A nanobody against a DUF305 protein from Kribbella

The starting design was a nanobody of 116 residues, modelled against a largely helical, acidic face of a DUF305 domain-containing protein from Kribbella. The target sequence may represent a single domain. Nothing was measured in a laboratory: the structures were predicted, and every effect was judged by computation.

Target: MAVGVLAAVLLAGCGDPDQKLRDNAAQTARTAASDVNTTRLVVEQLQAHRLWIQPARRMVDDAEKSLGTTADSFSTQQPSTEQSARLYEQVNSTLDDAVAAVTAVRIALGNSDLAAAERQLAALQLSGEDLDQVGELAK

Starting nanobody: QVQLQESGGGLVQAGGSLRLSCVASGRTFDDHTMVWFRQAPGKERKFVAAIRLARARYAESVKGRFTISRDNAKNTVHLQMNSLKPEDTAVYYCHSHLLRLLEDYWGKGTQVTVSS

The two are predicted to dock like this:
């Protein structure tokens, strides 16, 4: 007596084999975008005379540290497929732009050079938009 | 017509060096991320190295042995490969992407073979 056990329908071929990397990329993009947006808002509030330089420095320093930790953590991923390798590089490329802009603001504020910080607003906006886009691609 | 063309591949003994070049034509790529991928027989393409602006990033397996660089005046990207190992044997592809425009381009690849 053989009960015809239907083979379990394996959905493995329908899943993304690098799903963990995709989830990490989406989370990374969200955290990095928050750090970039915080930095942009700090500079804007300094321009508007609604924030003093000392708390601004602390907020940007914290955003830079968070962003650096986030970027370092993501860089250790090892993509196993062509598709995940492309996403991996897109995320890292976007993070590099974000780190550069946030670091430039930290340095500018450390020098009490608001004009130099203001010159980073376009880069901050662009990198925030790119992070949002790569976060959507990761989903 | 955008084209990426790789050159500099070949056969080399383990421990040797090769320098790959990727020449881009049809537009400038100053604002693109330029990437090297490699594909061993029967495997998917894997990330090797990337450069955006002046910042480089490397796969762990090649860190310290490979160096990526770009020459925007010649619209060219290089991959200096030192201390080559047999496991570096692959077709190496140049890749260019600009995320905001969803543009990506691939070269045809250049074979690198490292004999033991």
């Amino acid at each position: 007596m053989a009960v015809g056990v239907l083979a379990a329908v394996l959905l493995a071929g329908c899943g993304d084999p690098d799903q963990k990397l995709r989830d990490n990329a989406a989370q990374t993009a969200r955290t990095a975008a928050s750090d970039v947006n915080t930095t942009r808002l700090v500079v804007e509030q300094l321009q508007a005379h609604r924030l003093w330089i000392q708390p601004a420095r602390r907020m940007v320093d914290d955003a830079e540290k968070s962003l650096g930790t986030t970027a370092d953590s993501f860089s250790t991923q090892q993509p196993s497929t062509e598709q995940s390798a492309r996403l991996y590089e897109q995320v890292n490329s976007t993070l590099d732009d974000a780190v550069a802009a946030v670091t430039a603001v930290r340095i500018a504020l450390g020098n009490s050079d608001l004009a130099a910080a203001e010159r980073q607003l376009a880069a901050l906006q662009l990198s925030g938009e790119d992070l949002d886009q790569v976060g959507e691609l990761a989903k | 017509q955008v084209q990426l063309q790789e050159s500099g591949g070949g056969l080399v003994q383990a421990g040797g060096s090769l320098r790959l070049s990727c020449v881009a034509s049809g537009r400038t790529f100053d604002d693109h991320t330029m990437v090297w991928f490699r594909q061993a027989p029967g495997k998917e393409r894997k990330f090797v190295a990337a450069i955006r602006l002046a910042r480089a990033r490397y796969a762990e397996s090649v860190k310290g042995r490979f160096t990526i660089s770009r020459d925007n005046a010649k619209n060219t990207v290089h991959l200096q490969m030192n201390s080559l190992k047999p496991e570096d044997t692959a077709v190496y592809y140049c890749h260019s992407h600009l995320l905001r425009l969803l543009e990506d381009y691939w070269g045809k690849g250049t074979q690198v073979t490292v004999s033991s």

Numbering runs sequentially along each chain and follows no antibody scheme. The binder's framework residues Phe37, Phe47 and Trp106 lay against the target helix between Ala85 and Glu89. Further along, CDR2 presented Arg52, Arg55 and Arg57 to the target's Asp96 and Asp97. CDR3 reached from the target's Arg86 across to Asp130 and Gln133 on another helical stretch. All substitutions below were made in the binder.

The first design changed Arg52 to Tyr in CDR2 and Asp104 to Glu in CDR3, and appeared in the model to bind more tightly. Arg52 had formed a salt bridge with the target's Asp97. Tyrosine replaced this with a hydrogen bond and spread against Ser93 and Asp96 as well, while Glu104 preserved the salt bridge to the target's Arg86. Binder Glu44 also lost its contacts, including an unfavorable approach to the target's Glu82. Broader coverage by the ring may have helped, although neither substitution was isolated. This design became the current lead.

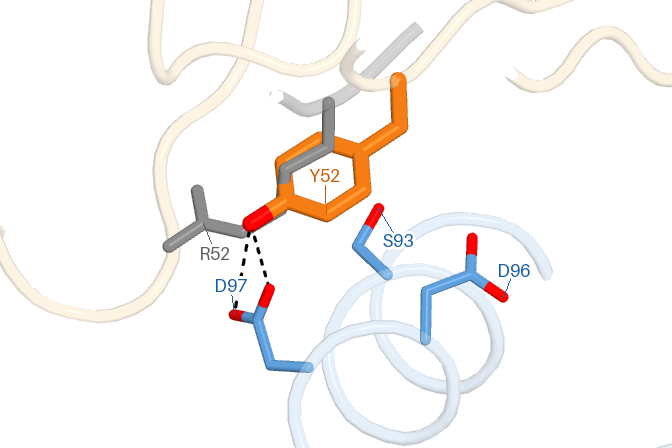
Arg52 to Tyr beside target Ser93, Asp96 and Asp97, with the old side chain gray, the new one orange and the target's residues blue. Dashes in these pictures mark polar contacts in a single prediction; the description keeps to bonds found in a majority of the models.

Introducing Thr33 to Phe in CDR1 and Arg55 to Asp in CDR2 was predicted to lower binding sharply. In the current lead, Thr33 hydrogen-bonded to the target's Ser93 and Arg55 paired with Asp96. The variant could not be placed reliably. A bulky ring without a hydroxyl, or an acid facing another acid, could each have been responsible.

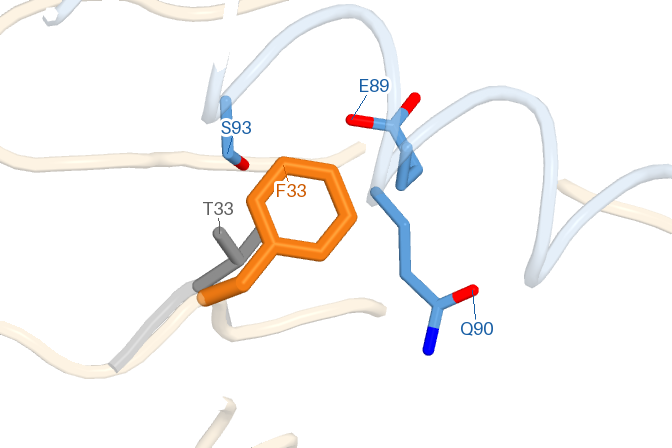
Thr33 to Phe near target Glu89, Gln90 and Ser93, overlaid on the earlier pose.

When Tyr52 to Lys was compared with the current lead, the predicted advantage lay with the lead. No dependable binding pose emerged. Lysine could in principle pair with the target's Asp97, but positive charge apparently did not make up for the ring's contact with Ser93, Asp96 and Asp97.

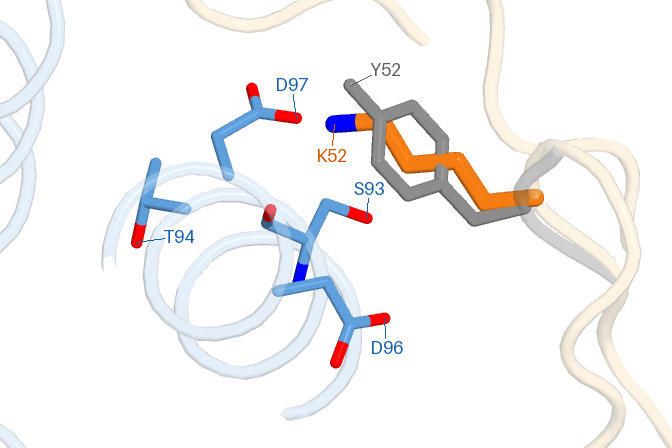
Tyr52 to Lys near target Ser93, Thr94, Asp96 and Asp97, overlaid on the earlier pose.

With Arg55 to Gly and, in CDR3, Leu102 to Val, the modelled binder appeared to bind far less tightly. Its position became uncertain. Leu102 had only grazed the target's Gln133, so removal of the Arg55 salt bridge to Asp96 was the likelier cause, though the two were not separated.

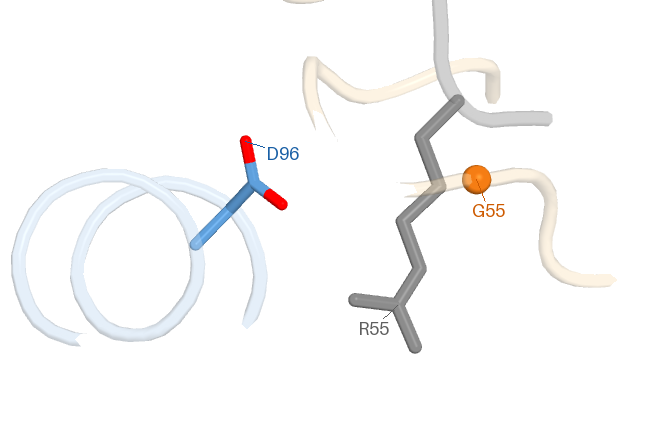
Arg55 to Gly beside target Asp96.

Introducing His97 to Leu in CDR3 was expected to lower binding. Histidine had rested against the target's Glu89 and Gln90, whereas leucine kept only Gln90, which binder Leu99 now touched too. A flat ring seemed to span the two residues better than a branched chain.

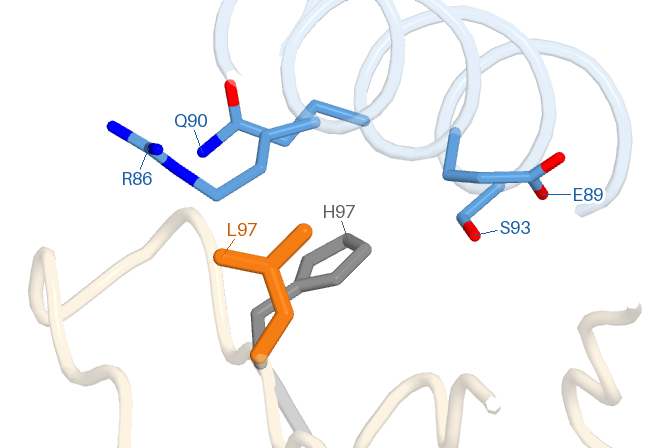
His97 to Leu among target Arg86, Glu89, Gln90 and Ser93.

Between Arg57 to Lys in CDR2 and the current lead, the prediction strongly favored the lead. Arginine had lain along the target's Asn92 and formed a salt bridge with Asp96. Lysine retained the charge, yet gave no trustworthy pose. The longer reach and the flat, multiply hydrogen-bonding guanidinium group of arginine probably mattered.

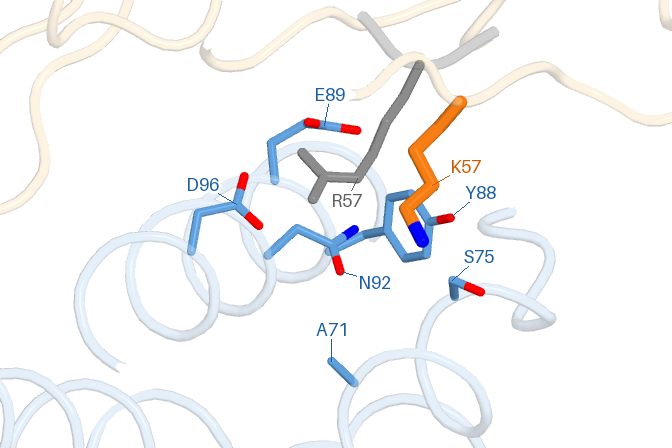
Arg57 to Lys near target Tyr88, Glu89, Asn92 and Asp96.

With Tyr52 to Leu, predicted binding was much weaker. The model no longer settled on a placement. Leucine offered neither a broad ring nor a hydroxyl for the target's Asp97, which suggested that a purely hydrophobic side chain suited this polar patch poorly.

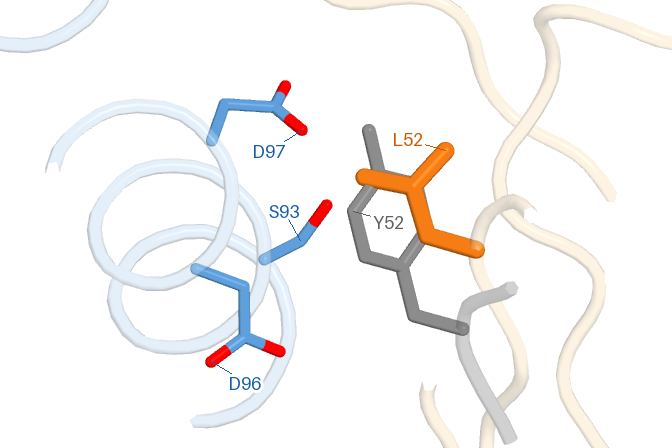
Tyr52 to Leu beside target Ser93, Asp96 and Asp97.

Introducing Arg55 to Tyr cut predicted binding severely. Tyrosine could not reproduce the salt bridge to the target's Asp96, and the pose became unreliable. This single substitution pointed to a need for arginine at 55, consistent with the aspartate and glycine designs.

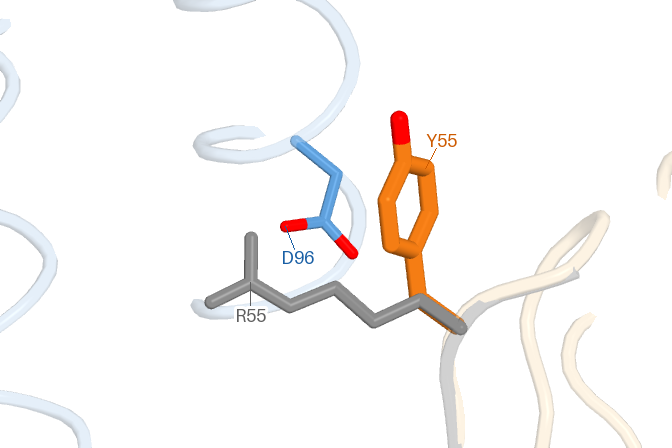
Arg55 to Tyr beside target Asp96, overlaid on the earlier pose.

The next design combined Tyr52 to Ile, His97 to Tyr, Arg100 to Asn and Leu102 to Ser, and the current lead held a large predicted advantage over it. The substitutions removed the groups that had hydrogen-bonded to the target's Asp97 and, from CDR3 position 100, formed a salt bridge with Asp130. With no credible pose, the effects at 97 and 102 could not be read.

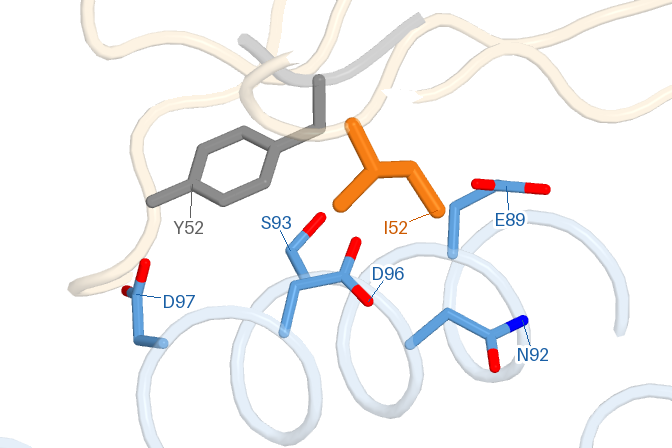
Tyr52 to Ile near target Ser93, Asp96 and Asp97, overlaid on the earlier pose.

With Thr33 to Val, Arg55 to Pro, Leu99 to Val and Glu104 to Val, the binder was computed to bind far less tightly. Its placement was doubtful. Nonpolar residues had replaced the partners of the target's Ser93, Asp96 and Arg86, and the side chain touching Gln133 had been shortened. Any of these could have contributed.

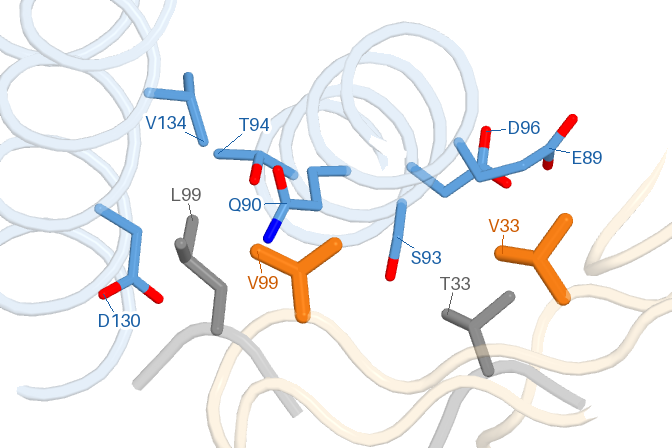
Leu99 to Val and Thr33 to Val, with target residues including Glu89, Ser93, Asp130 and Val134.

Introducing Ala50 to Val, Arg100 to Lys, Leu102 to Thr and Glu104 to Asp was predicted to lower binding greatly. No firm pose was found, although every charge was conserved. Valine may have crowded the target's Glu89, which Ala50 touched from CDR2, or the shorter charged side chains may have reached Asp130 and Arg86 less well.

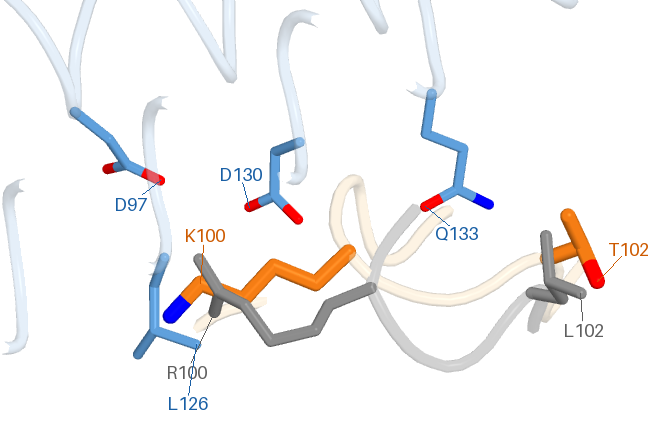
Arg100 to Lys and Leu102 to Thr near target Asp97, Leu126, Asp130 and Gln133, overlaid on the earlier pose.

Tyr52 to Pro, Arg57 to Gln, His97 to Phe and Glu104 to Arg were next set against the current lead, which kept a wide predicted advantage. The variant lacked a convincing pose. It gave up the tyrosine ring and the Arg57 salt bridge, and put a positive charge where the target's Arg86 had met an acid. These changes obscured any effect of Phe97.

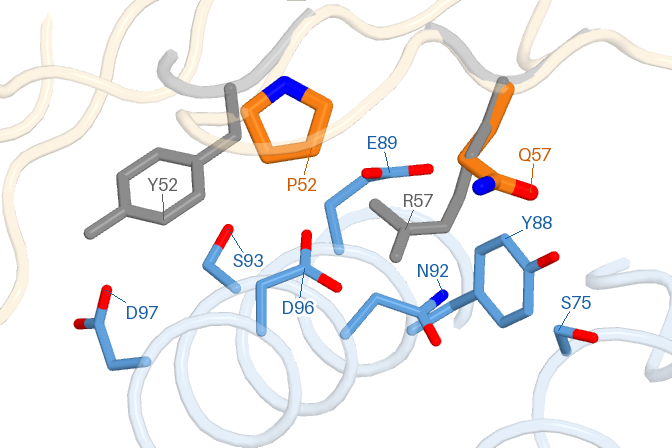
Arg57 to Gln and Tyr52 to Pro near target Asn92, Ser93, Asp96 and Asp97, overlaid on the earlier pose.

With Arg57 to Val, Leu99 to Glu, Arg100 to Lys and Leu102 to Ile, modelled binding was much weaker. The binder again had no secure placement. Valine could not form the salt bridge to the target's Asp96, and Glu99 may have brought negative charge too near Asp130.

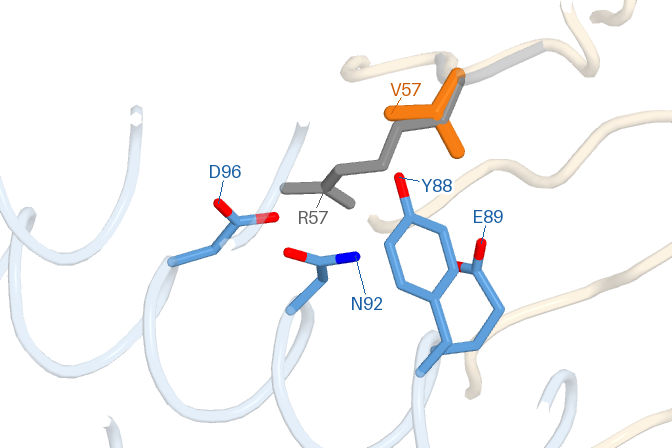
Arg57 to Val, from the combined design, near target Tyr88, Glu89, Asn92 and Asp96, overlaid on the earlier pose.

Introducing Arg57 to Val alone also lowered predicted binding steeply. Exchanging the partner of the target's Asn92 and Asp96 for a short, nonpolar residue was thus enough to unsettle the pose, without the accompanying CDR3 substitutions.

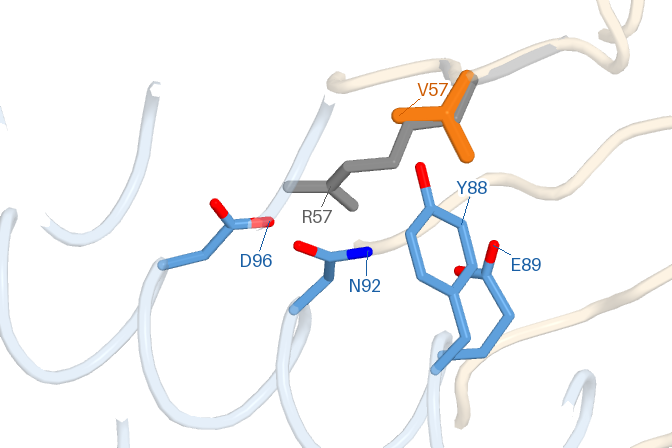
Arg57 to Val alone near target Tyr88, Glu89, Asn92 and Asp96, overlaid on the earlier pose.

For Tyr52 to Phe with Glu104 to Leu, the computed advantage lay heavily with the current lead. The ring remained, but the hydroxyl for the target's Asp97 and the acid for Arg86 were both gone. The pose was uncertain, and the cost could not be assigned to either loss.

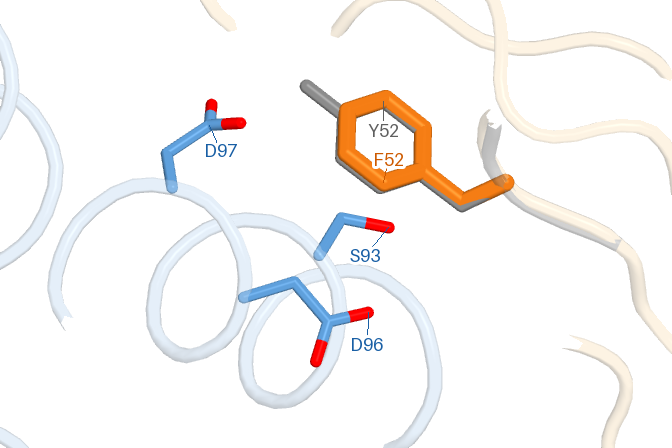
Tyr52 to Phe beside target Ser93, Asp96 and Asp97, overlaid on the earlier pose.

With Thr33 to Ser, the binder was predicted to bind far more tightly. Threonine had hydrogen-bonded to the target's Ser93. Serine instead lay against Glu89 and hydrogen-bonded to it, while binder Phe47 lost its contact with that glutamate. Removing a methyl group probably freed the hydroxyl to reach a charged acceptor, often a stronger partner than a neutral one. This design became the current lead.

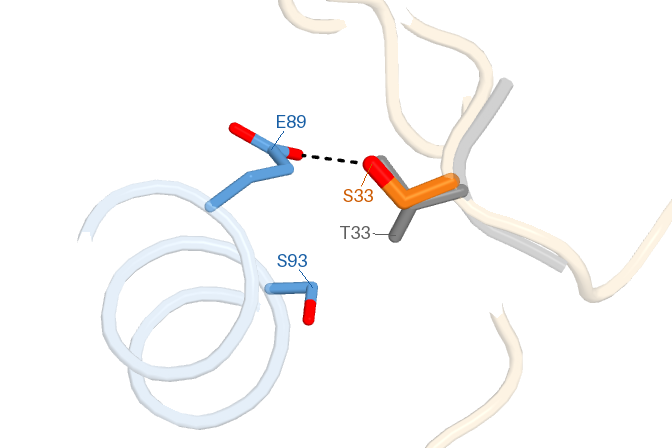
Thr33 to Ser beside target Glu89 and Ser93.

Introducing Ala54 to Gly, His97 to Phe, Leu98 to His and Leu102 to Ala raised predicted binding. Phe97 covered the target's Glu89 and Gln90, as histidine had. CDR2 position 54 and CDR3 position 98 made no lasting target contact before or after, and Ala102 gave up a marginal one with Gln133. Binder Leu53 newly touched Asp96, perhaps because the adjacent glycine let the loop adjust. The contacts did not single out a cause, and all four substitutions passed into the new lead.

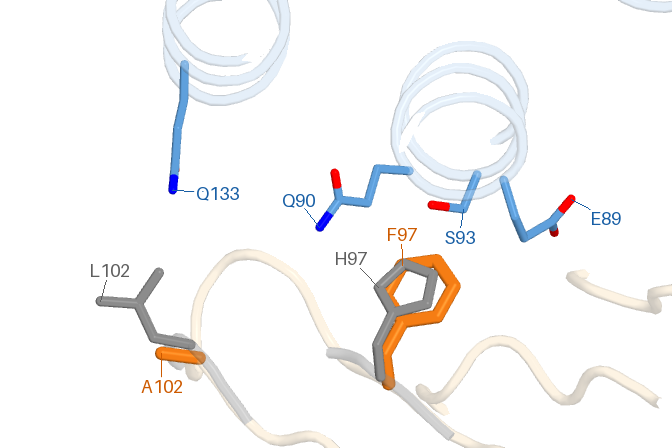
His97 to Phe and Leu102 to Ala near target Glu89, Gln90, Ser93 and Gln133.

Between Phe97 to Arg and the current lead, the predicted advantage went decisively to the lead. Arginine lost the ring's contacts with the target's Glu89 and Gln90 and came close to the like-charged Arg86. Binder Leu99 gained contact with Ser93 and Thr94, but Phe47, Arg57 and Tyr58 lost contacts with Ala85, Tyr88 and Gln78, respectively. Local repulsion may have shifted the binder despite the generally acidic surface.

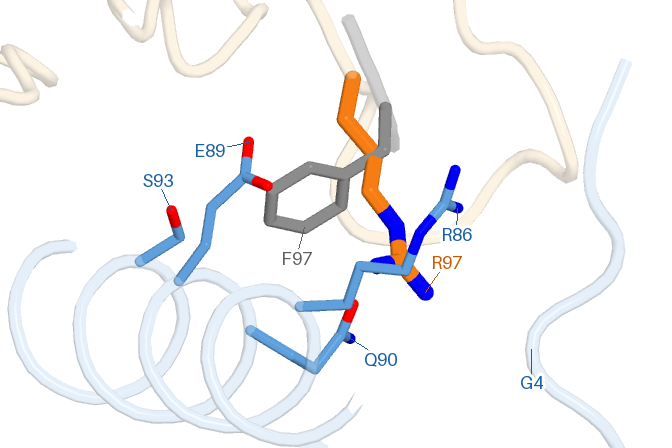
Phe97 to Arg near target Arg86, Glu89, Gln90 and Ser93.

The best design overall therefore carried Ser33, Tyr52, Gly54, Phe97, His98, Ala102 and Glu104. Its interface was modelled with confidence, and its predicted binding was far stronger than that of the starting design.

Final nanobody: QVQLQESGGGLVQAGGSLRLSCVASGRTFDDHSMVWFRQAPGKERKFVAAIYLGRARYAESVKGRFTISRDNAKNTVHLQMNSLKPEDTAVYYCHSFHLRLAEEYWGKGTQVTVSS

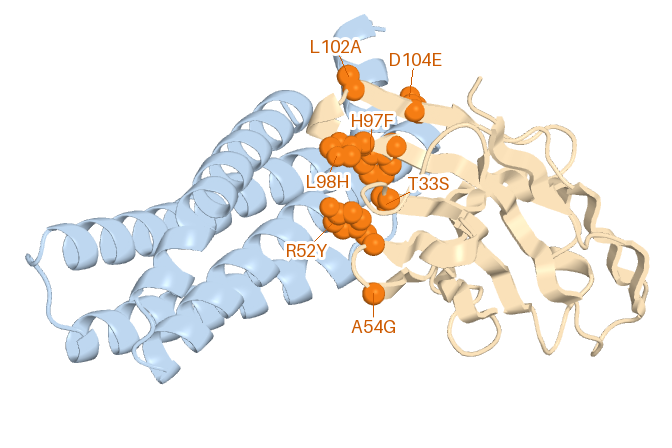
The final complex, with the target pale blue, the binder pale orange and side chains that differ from the start as orange spheres.

For this target, the predictions favored arginines at binder positions 55 and 57, both paired with the target's Asp96 and, in the final model, with Asp72 and Glu89 respectively. They also favored tyrosine at 52, lying across Ser93, Asp96 and Asp97, a small hydroxyl side chain at 33 for Glu89, and a flat, uncharged ring at 97 over Glu89 and Gln90. An acid at 104 for Arg86, arginine at 100 for Asp130 and leucine at 99 against Gln133 and Val134 also contributed contacts, though none was tested alone. Framework Phe37, Phe47 and Trp106, never varied, covered the region from Pro79 to Tyr88. The predictions disfavored lysine or leucine in place of the ring at 52, replacement of the arginines at 55 and 57, even by lysine at 57, and positive charge at 97 beside the target's Arg86.